# How a nanobody meets a recombinase catalytic domain

The target is a resolvase/invertase-type recombinase catalytic domain-containing protein from Erysipelotrichales, possibly shown as a single domain.

Target sequence: MKNSLKVWIHCRVSNEHERYLLNYQKKKLLHLVNHSNLRVIGISSEVSKGTNPHSREISTMKTYAKRKEIDAILVYDPTRILVYDDMFAEFKMYCEMNDVVVISLQEIETSFQSFMLSK

Starting nanobody, numbered sequentially rather than by an antibody scheme: QVQLVESGGGLVQAGGSLRLSCAASRRIASILVMAWFRQAPGKEREFVAKINILFGDTTYGDSVKGRFTISRDKGKNTVYLQMDSLKPEDTAVYYCAAGRRDVSYGGDKLTIYWGQGTQVTVSS

Predicted complex (target, then binder):
């Protein structure tokens, strides 16, 4: 009945010493989502260097975006997707060509708060 | 290319209500913020209200706080402005605006798209 926006949550840390931070990222993102009228379609987590644009998790998110099964991918910060700016930009562009926004907690606050400024 | 279409403007007596609508030409996920601004003759354009499309957070201009309510149609890039307790000072052309995320790195920048405006006139 409700036409809620559909979101994917992705978490990543660079090494096993940081694995406990996967739950921290997930909890922060779920807290935000649970106080909003959003529908969580999936949650992915990985321990990796964040340098493989063809990882299973990246490929899965691209598939959901292409099939129009999600509206947004939420991350703690952009490096949770891919650590190199050019690789992240390609991922973001692929998702946006499929009408899926990739957005971090920081971007949500910054974009909304600063919007009044313009011309 | 984003086209914004406002509707719902008109003439109303002071104390009355109007509801404005603004729809984007199609659903665009990268529109992160939508807002209303207004401009009365001889005055600078004034911020009225904005809403975070994904999360629903809102902010209002001081002159309309408590009287106007911005809301969104979930899952679409359509927003509404419910205007209650209207005053002659609310007379203006009301413009819809949308902030679309730039595809550049970082995502901090928004490209702003404007509608053509709808006239609201409040008679005393």
């Amino acid at each position: 009945m409700k036409n809620s926006l559909k979101v994917w949550i992705h978490c990543r840390v660079s090494n096993e010493h940081e694995r406990y931070l996967l739950n921290y990222q997930k909890k922060k993102l779920l807290h935000l989502v649970n106080h909003s009228n959003l529908r969580v379609i999936g949650i992915s987590s990985e321990v990796s260097k964040g340098t493989n644009p063809h990882s299973r998790e990246i490929s899965t998110m691209k598939t959901y975006a292409k099939r129009k099964e999600i509206d947004a991918i939420l991350v703690y910060d952009p490096t949770r997707i891919l650590v190199y700016d050019d690789m992240f930009a390609e991922f973001k562009m692929y998702c946006e060509m499929n009408d899926v926004v990739v957005i971090s907690l920081q971007e949500i606050e910054t974009s909304f708060q600063s919007f009044m400024l313009s011309k | 290319q984003v086209q914004l279409v406002e509707s719902g403007g008109g003439l109303v007596q002071a104390g009355g209500s109007l509801r404005l609508s603004c729809a984007a030409s199609r659903r665009i996920a990268s529109i992160l913020v939508m807002a209303w601004f207004r401009q009365a003759p001889g005055k600078e354009r004034e911020f009225v209200a904005k809403i975070n499309i994904l999360f629903g957070d809102t902010t209002y201009g001081d002159s309309v706080k408590g009287r106007f309510t911005i809301s969104r149609d979930k899952g679409k890039n359509t927003v509404y402005l419910q205007m209650d307790s209207l005053k002659p000072e609310d007379t203006a052309v009301y413009y819809c605006a949308a902030g679309r995320r730039d595809v550049s790195y970082g995502g901090d920048k928004l490209t702003i798209y404007w509608g053509q405006g709808t006239q609201v006139t409040v008679s005393s």

Every structure described here is predicted, and every verdict on binding is computed from such structures, not measured at the bench.

## CDR2 and the two ends of CDR3

The first variant changes phenylalanine 55 to isoleucine in CDR2, and arginine 101 to leucine and aspartate 108 to leucine in CDR3. Together the edits are predicted to be harmful, so the starting design remains the baseline. Neither design settles into a pose that can be trusted, which leaves no contacts to compare. One possible reason is that the two CDR3 edits remove charges that could have paired with the target, but nothing here tests that.

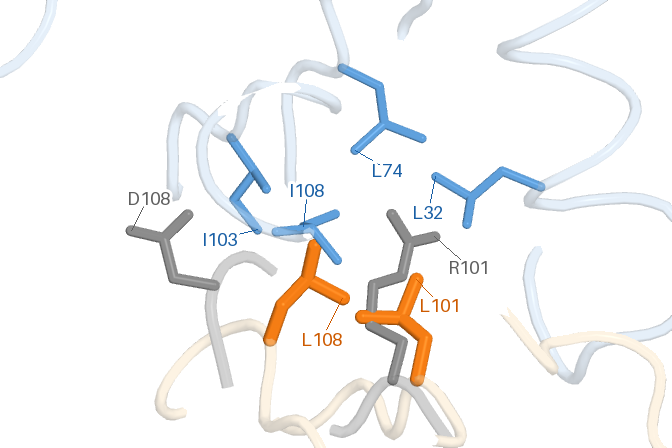
Arginine 101 to leucine and aspartate 108 to leucine, old side chains gray and new ones orange, with the old binder laid onto the new pose near target residues Leu32, Leu74, Ile103 and Ile108 in blue. Dashes in these pictures mark polar contacts in a single prediction; only those that persist from model to model count as bonds in the text.

The next variant, again built on the starting design, changes asparagine 52 to glutamate in CDR2, and glycine 99 to leucine and aspartate 102 to arginine in CDR3. Predicted binding is greatly improved, and this variant becomes the baseline. The complex now has a confident pose: Glu52 rests against the target's Phe112 and Leu99 against its Phe115, while Arg102 has no lasting partner. Leu99 probably helps by offering a greasy surface to an aromatic ring, though the three edits arrive together and can't be ranked.

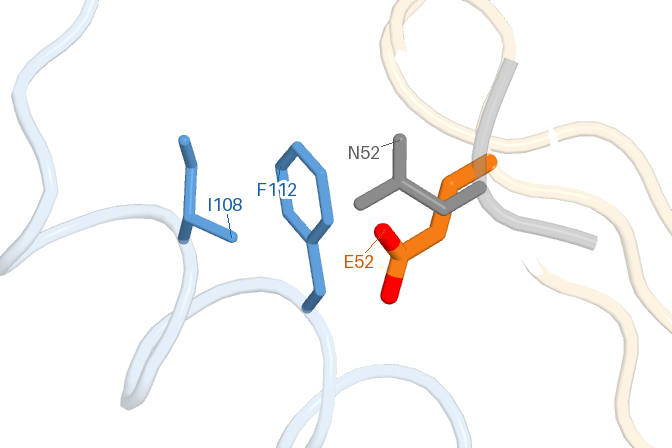
Asparagine 52 to glutamate, near target residues Ile108 and Phe112.

## Arg101 and its CDR1 neighbors

This variant changes valine 33 to isoleucine in CDR1, and alanine 97 to lysine and arginine 101 to tyrosine in CDR3. It is predicted to be severely harmful, and the baseline stands. In the baseline, Val33 lies against the target's Phe112 and Phe115, and Ala97 grazes Phe115. Arg101 does more: it forms salt bridges with Glu96 and Glu107 and its side chain hydrogen-bonds to the backbone of Val102, despite sitting near the like-charged Lys92. The variant has no reliable pose. Tyrosine cannot replace arginine's positive charge between two glutamates, a likely part of the loss, but the other edits may share in it.

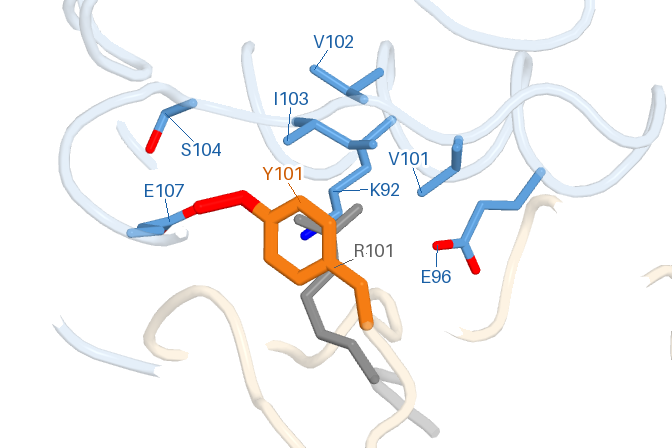
Arginine 101 to tyrosine, near target residues Lys92, Glu96, Val102 and Glu107.

Here arginine 27 becomes tyrosine in CDR1, while in CDR3 arginine 101 becomes glutamine and isoleucine 112 becomes tyrosine. Predicted binding is again sharply reduced, and the baseline is kept. Arg27 only brushes the target's Asp99, whereas Ile112 sits snugly against Phe115 and Arg101 holds the acidic pair just described. Glutamine is polar but uncharged, so it could not keep those salt bridges. That fits the outcome without proving that position 101 is the cause, since the pose is lost as a whole.

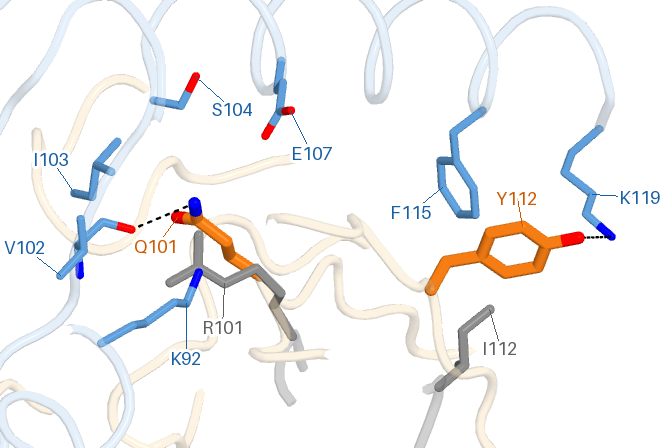
Arginine 101 to glutamine and isoleucine 112 to tyrosine, near target residues Lys92, Glu107 and Phe115.

The following variant changes leucine 32 to tyrosine in CDR1 and glutamate 52 to phenylalanine in CDR2. The pair is predicted to be strongly harmful, and the baseline does not move. Both original side chains lie against the target's Phe112, and with the edits no dependable placement remains. Two bulky rings arriving around one phenylalanine may simply crowd it, but the variant does not show which of them matters more.

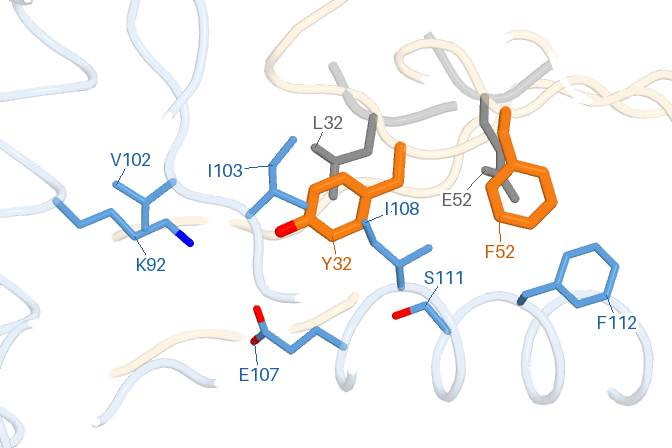
Leucine 32 to tyrosine and glutamate 52 to phenylalanine, near target residues Ile108, Ser111 and Phe112.

## The outer part of CDR3

Three edits come next: aspartate 57 to glycine in CDR2, and serine 104 to glycine and tyrosine 105 to proline in CDR3. Predicted binding is essentially unchanged, and the baseline is retained. Asp57 has no lasting contact before or after. Ser104 gives up a light touch on the target's Ala89 and Met93, and Tyr105 gives up a hydrogen bond to Glu90 and its packing against Glu90 and Met93. Arg101 also loses its salt bridge with Glu96, while Ser30 gains a hydrogen bond to that same glutamate. The new bond may offset some of the loss, but the contacts alone don't explain so neutral a result.

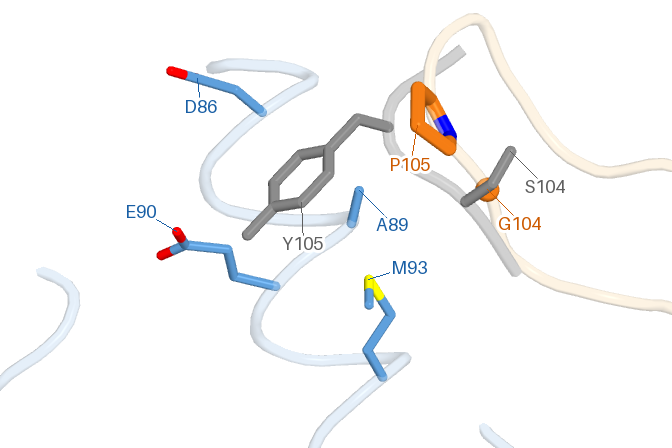
Serine 104 to glycine and tyrosine 105 to proline, near target residues Asp86, Ala89, Glu90 and Met93.

A single edit follows, leucine 110 to glycine in CDR3. It is predicted to be very harmful, and the baseline holds. Leu110 makes only slight contact with the target's Ser114, too little to account for losing the pose. The likelier explanation is internal: glycine removes a greasy side chain and adds flexibility, which may leave the loop poorly held.

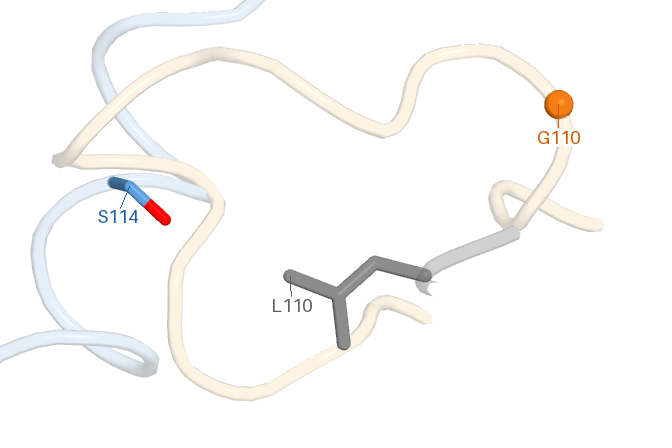
Leucine 110 to glycine, with the variant laid onto the earlier design's pose, near target residue Ser114.

## Positions 52 and 101

This variant changes glutamate 52 to asparagine, the residue found in the starting design, and arginine 101 to lysine. Predicted binding is improved, and the variant becomes the new baseline. Asn52 still lies against the target's Phe112. Lys101 keeps the side-chain hydrogen bond to the backbone of Val102 and the salt bridge with Glu107, but lets go of Glu96 and no longer crowds Lys92. Elsewhere, Thr59 reaches Met116 and the backbone of Val103 hydrogen-bonds to Glu96. Easing the repulsion from Lys92 while keeping a positive charge may help, although the two edits are not separated.

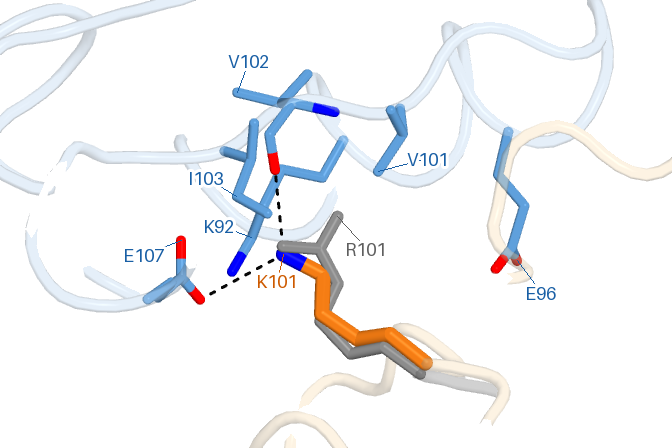
Arginine 101 to lysine, near target residues Lys92, Glu96, Val102 and Glu107.

Two glycines are now tried, replacing serine 30 in CDR1 and asparagine 52 in CDR2. They are predicted to be markedly harmful, and the baseline stays. Gly30 retains a faint touch on the target's Val101 but loses the one on Glu96, and Gly52 merely grazes Phe112. Phe55 also loses Leu74, Thr59 loses Met116, and Val103 loses its backbone bond to Glu96. Phe37 and Ala97 pack against Phe115 instead, and Lys101 against Glu107. Glycine has no side chain with which to cover Phe112, a plausible contributor alongside the edit at position 30.

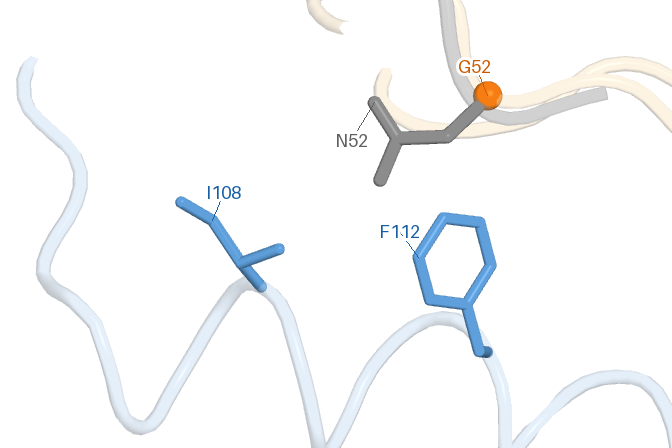
Asparagine 52 to glycine, near target residues Ile108 and Phe112.

## The CDR1 edge and the Met93 side

In this variant, isoleucine 28 becomes tyrosine and alanine 29 becomes tryptophan in CDR1, and tyrosine 105 becomes lysine in CDR3. Predicted binding falls steeply, leaving the baseline in place. Ile28 touches the target's Asp99 only lightly. Ala29 nestles against Asp99 and Val100, with its backbone hydrogen-bonded to Asp99, and Tyr105 covers Asp86, Ala89, Glu90 and Met93 while hydrogen-bonding to Glu90. With the edits, the pose can't be trusted. Tryptophan is far larger than the closely seated alanine, so crowding is a reasonable suspect, but any of the three could contribute.

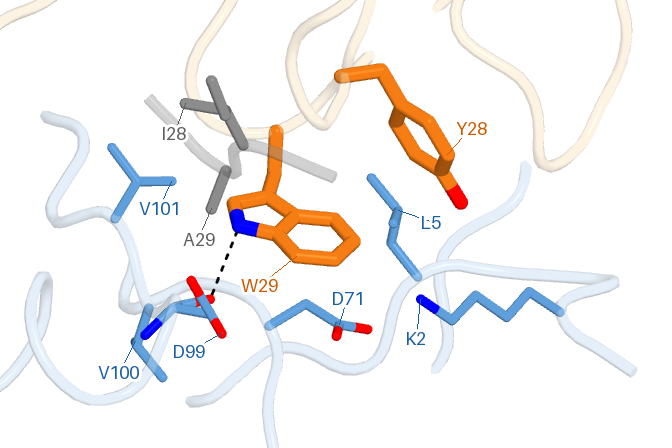
Isoleucine 28 to tyrosine and alanine 29 to tryptophan, near target residues Asp71, Asp99 and Val100.

Serine 104 to aspartate, in CDR3, is tested alone. The edit is predicted to be harmful, and the baseline is unaltered. Asp104 makes the same light contacts with the target's Ala89 and Met93 that Ser104 makes. Away from the edit, Ala97 gains packing against Phe115 and Thr59 loses Met116. These shifts don't explain the drop. A negative charge beside nonpolar side chains, with no positive partner seen, may be the cost.

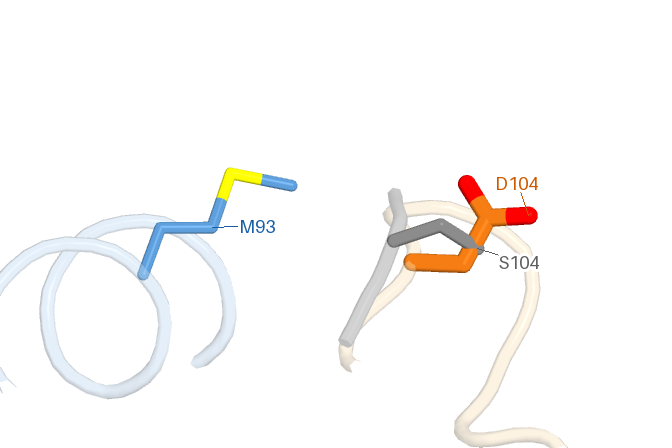
Serine 104 to aspartate, near target residue Met93.

## Ala35 and Ala97, facing Phe115

Alanine 35 to proline, in CDR1, is another single edit. It is predicted to be severely harmful, and the baseline persists. Ala35 sits against the target's Phe115, and with proline no trustworthy pose remains. Proline's rigid ring restricts the backbone, so the edit probably disturbs the shape of the binder as well as this contact.

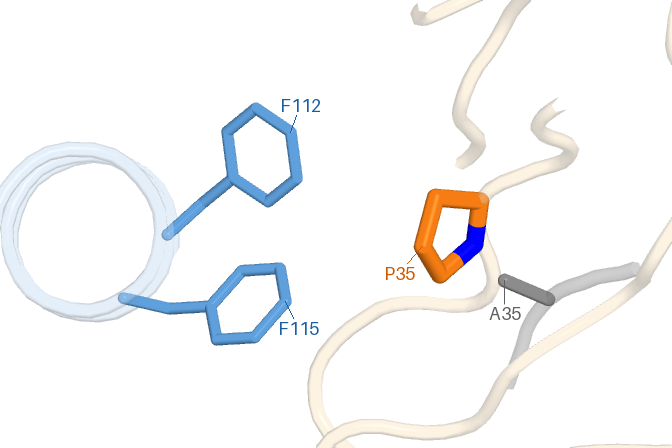
Alanine 35 to proline, near target residues Phe112 and Phe115.

Alanine 97 to glycine, at the base of CDR3, is predicted to be harmless: binding comes out about the same, and the baseline is not replaced. Gly97 skims the target's Phe115 just as Ala97 does. Lys101 moves near the like-charged Lys92, and the contacts of Thr59 with Met116 and of Val103 with Glu96 disappear. The small size of both residues may be why the swap is tolerated.

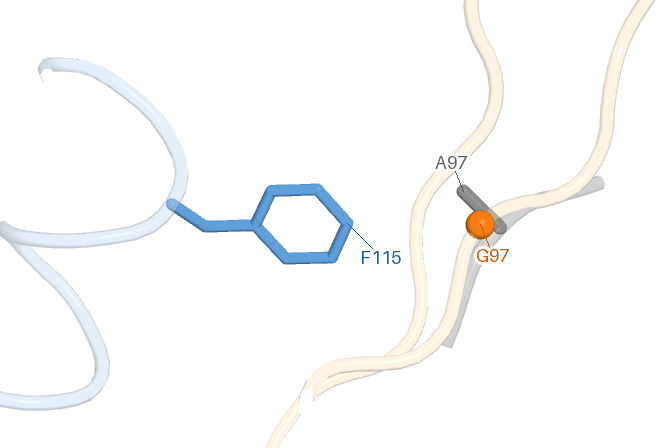
Alanine 97 to glycine, near target residue Phe115.

The same position is then taken the other way, alanine 97 to valine. Predicted binding is drastically reduced, and the baseline remains. The light contact with Phe115 goes, along with any confident pose. Valine is only modestly larger than alanine, so there is probably little spare room here.

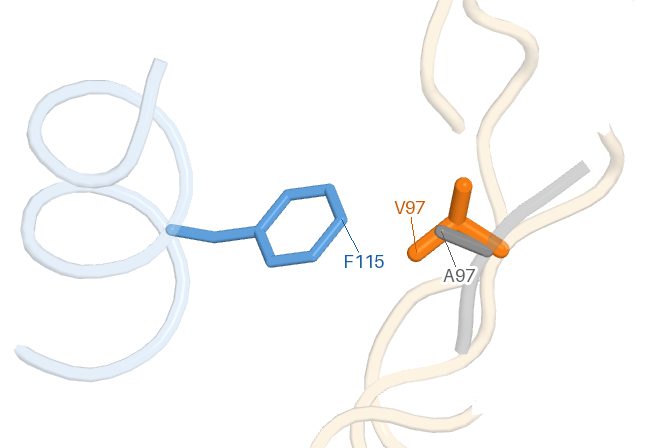
Alanine 97 to valine, near target residue Phe115.

## CDR2 over the target's Leu32 and Ile108

Phenylalanine 55 to leucine, alone in CDR2, is predicted to be helpful, and the variant becomes the baseline. Phe55 spreads over the target's Leu32, Leu38, Leu74 and Ile108, while Leu55 keeps only Leu32 and Ile108. Neighboring Leu54 gains Ile108 but leaves Leu5 and Ala72, and Thr59 leaves Met116. Counting contacts would suggest a loss, so they don't explain the gain. Perhaps the smaller, flexible leucine fits better among aliphatic side chains.

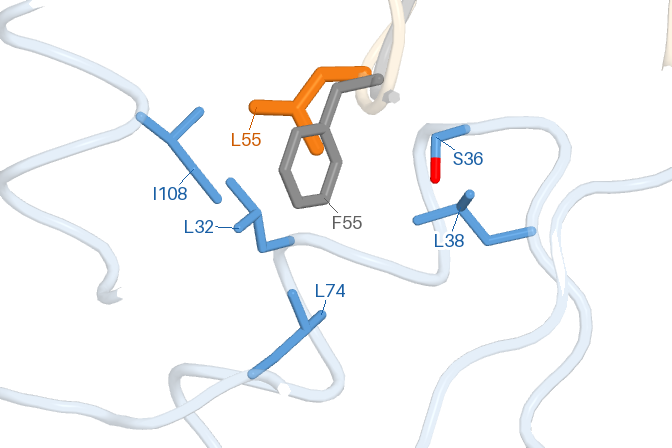
Phenylalanine 55 to leucine, near target residues Leu32, Leu38, Leu74 and Ile108.

On that design, alanine 35 is changed to arginine in CDR1 and leucine 55 to glutamate in CDR2. The pair is predicted to be profoundly harmful, and the baseline is unchanged. Ala35 had rested on the target's Phe115, and Leu55 on its Leu32 and Ile108; neither contact can be placed any longer. Both edits put charge where the surroundings are greasy, the probable problem, though their shares can't be divided.

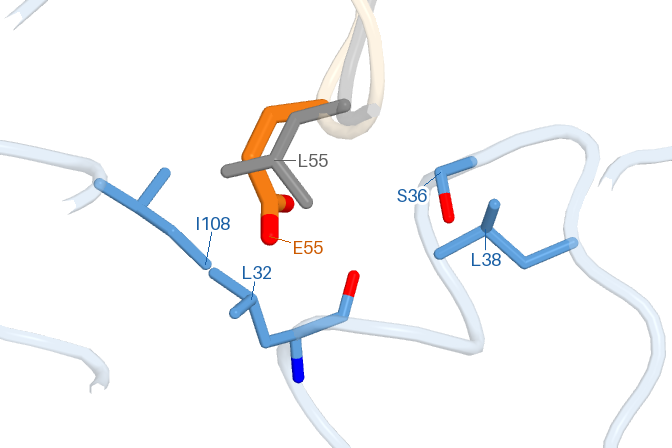
Leucine 55 to glutamate, with the variant laid onto the earlier design's pose, near target residues Leu32, Leu38 and Ile108.

## The assembled interface

The best design overall is the variant carrying leucine 55. It differs from the start at four positions, Leu55, Leu99, Lys101 and Arg102, and its predicted binding is far better. In its confident pose, Arg102, which at first had no lasting partner, forms a salt bridge with the target's Glu96.

Final nanobody: QVQLVESGGGLVQAGGSLRLSCAASRRIASILVMAWFRQAPGKEREFVAKINILLGDTTYGDSVKGRFTISRDKGKNTVYLQMDSLKPEDTAVYYCAALRKRVSYGGDKLTIYWGQGTQVTVSS

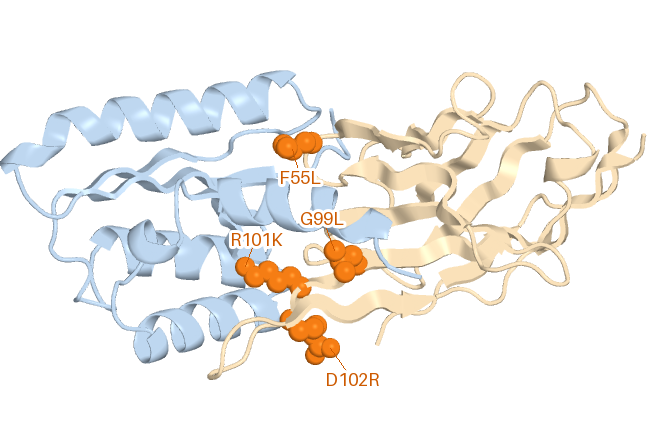
The whole final complex, with the target in pale blue, the binder in pale orange and the side chains that differ from the start as orange spheres.

## What this target wants from a binder

The predictions favor a greasy center with charges placed around it. The target's Phe112 and Phe115 anchor that center, met by Val33, Ala35, Asn52, Leu99 and Ile112 of the binder. Positions 35 and 97 call for small residues: proline at 35 and valine at 97 each fail alone, while glycine at 97 is tolerated. Position 55 favors leucine over phenylalanine, and glutamate there looks unwise, though it was tried only alongside arginine 35.

Position 101 appears to need a positive charge near Glu107. Lysine is favored over arginine, with some doubt because position 52 changed too, and leucine, tyrosine and glutamine all appear only in losing combinations. Position 52 does well with asparagine or glutamate, while phenylalanine and glycine fail in company with other edits. Leu110 is worth keeping despite its meager contact, and a negative charge at 104 is best avoided. Tyr105 is less clear, since proline is tolerated in one combination and lysine is part of a failed one.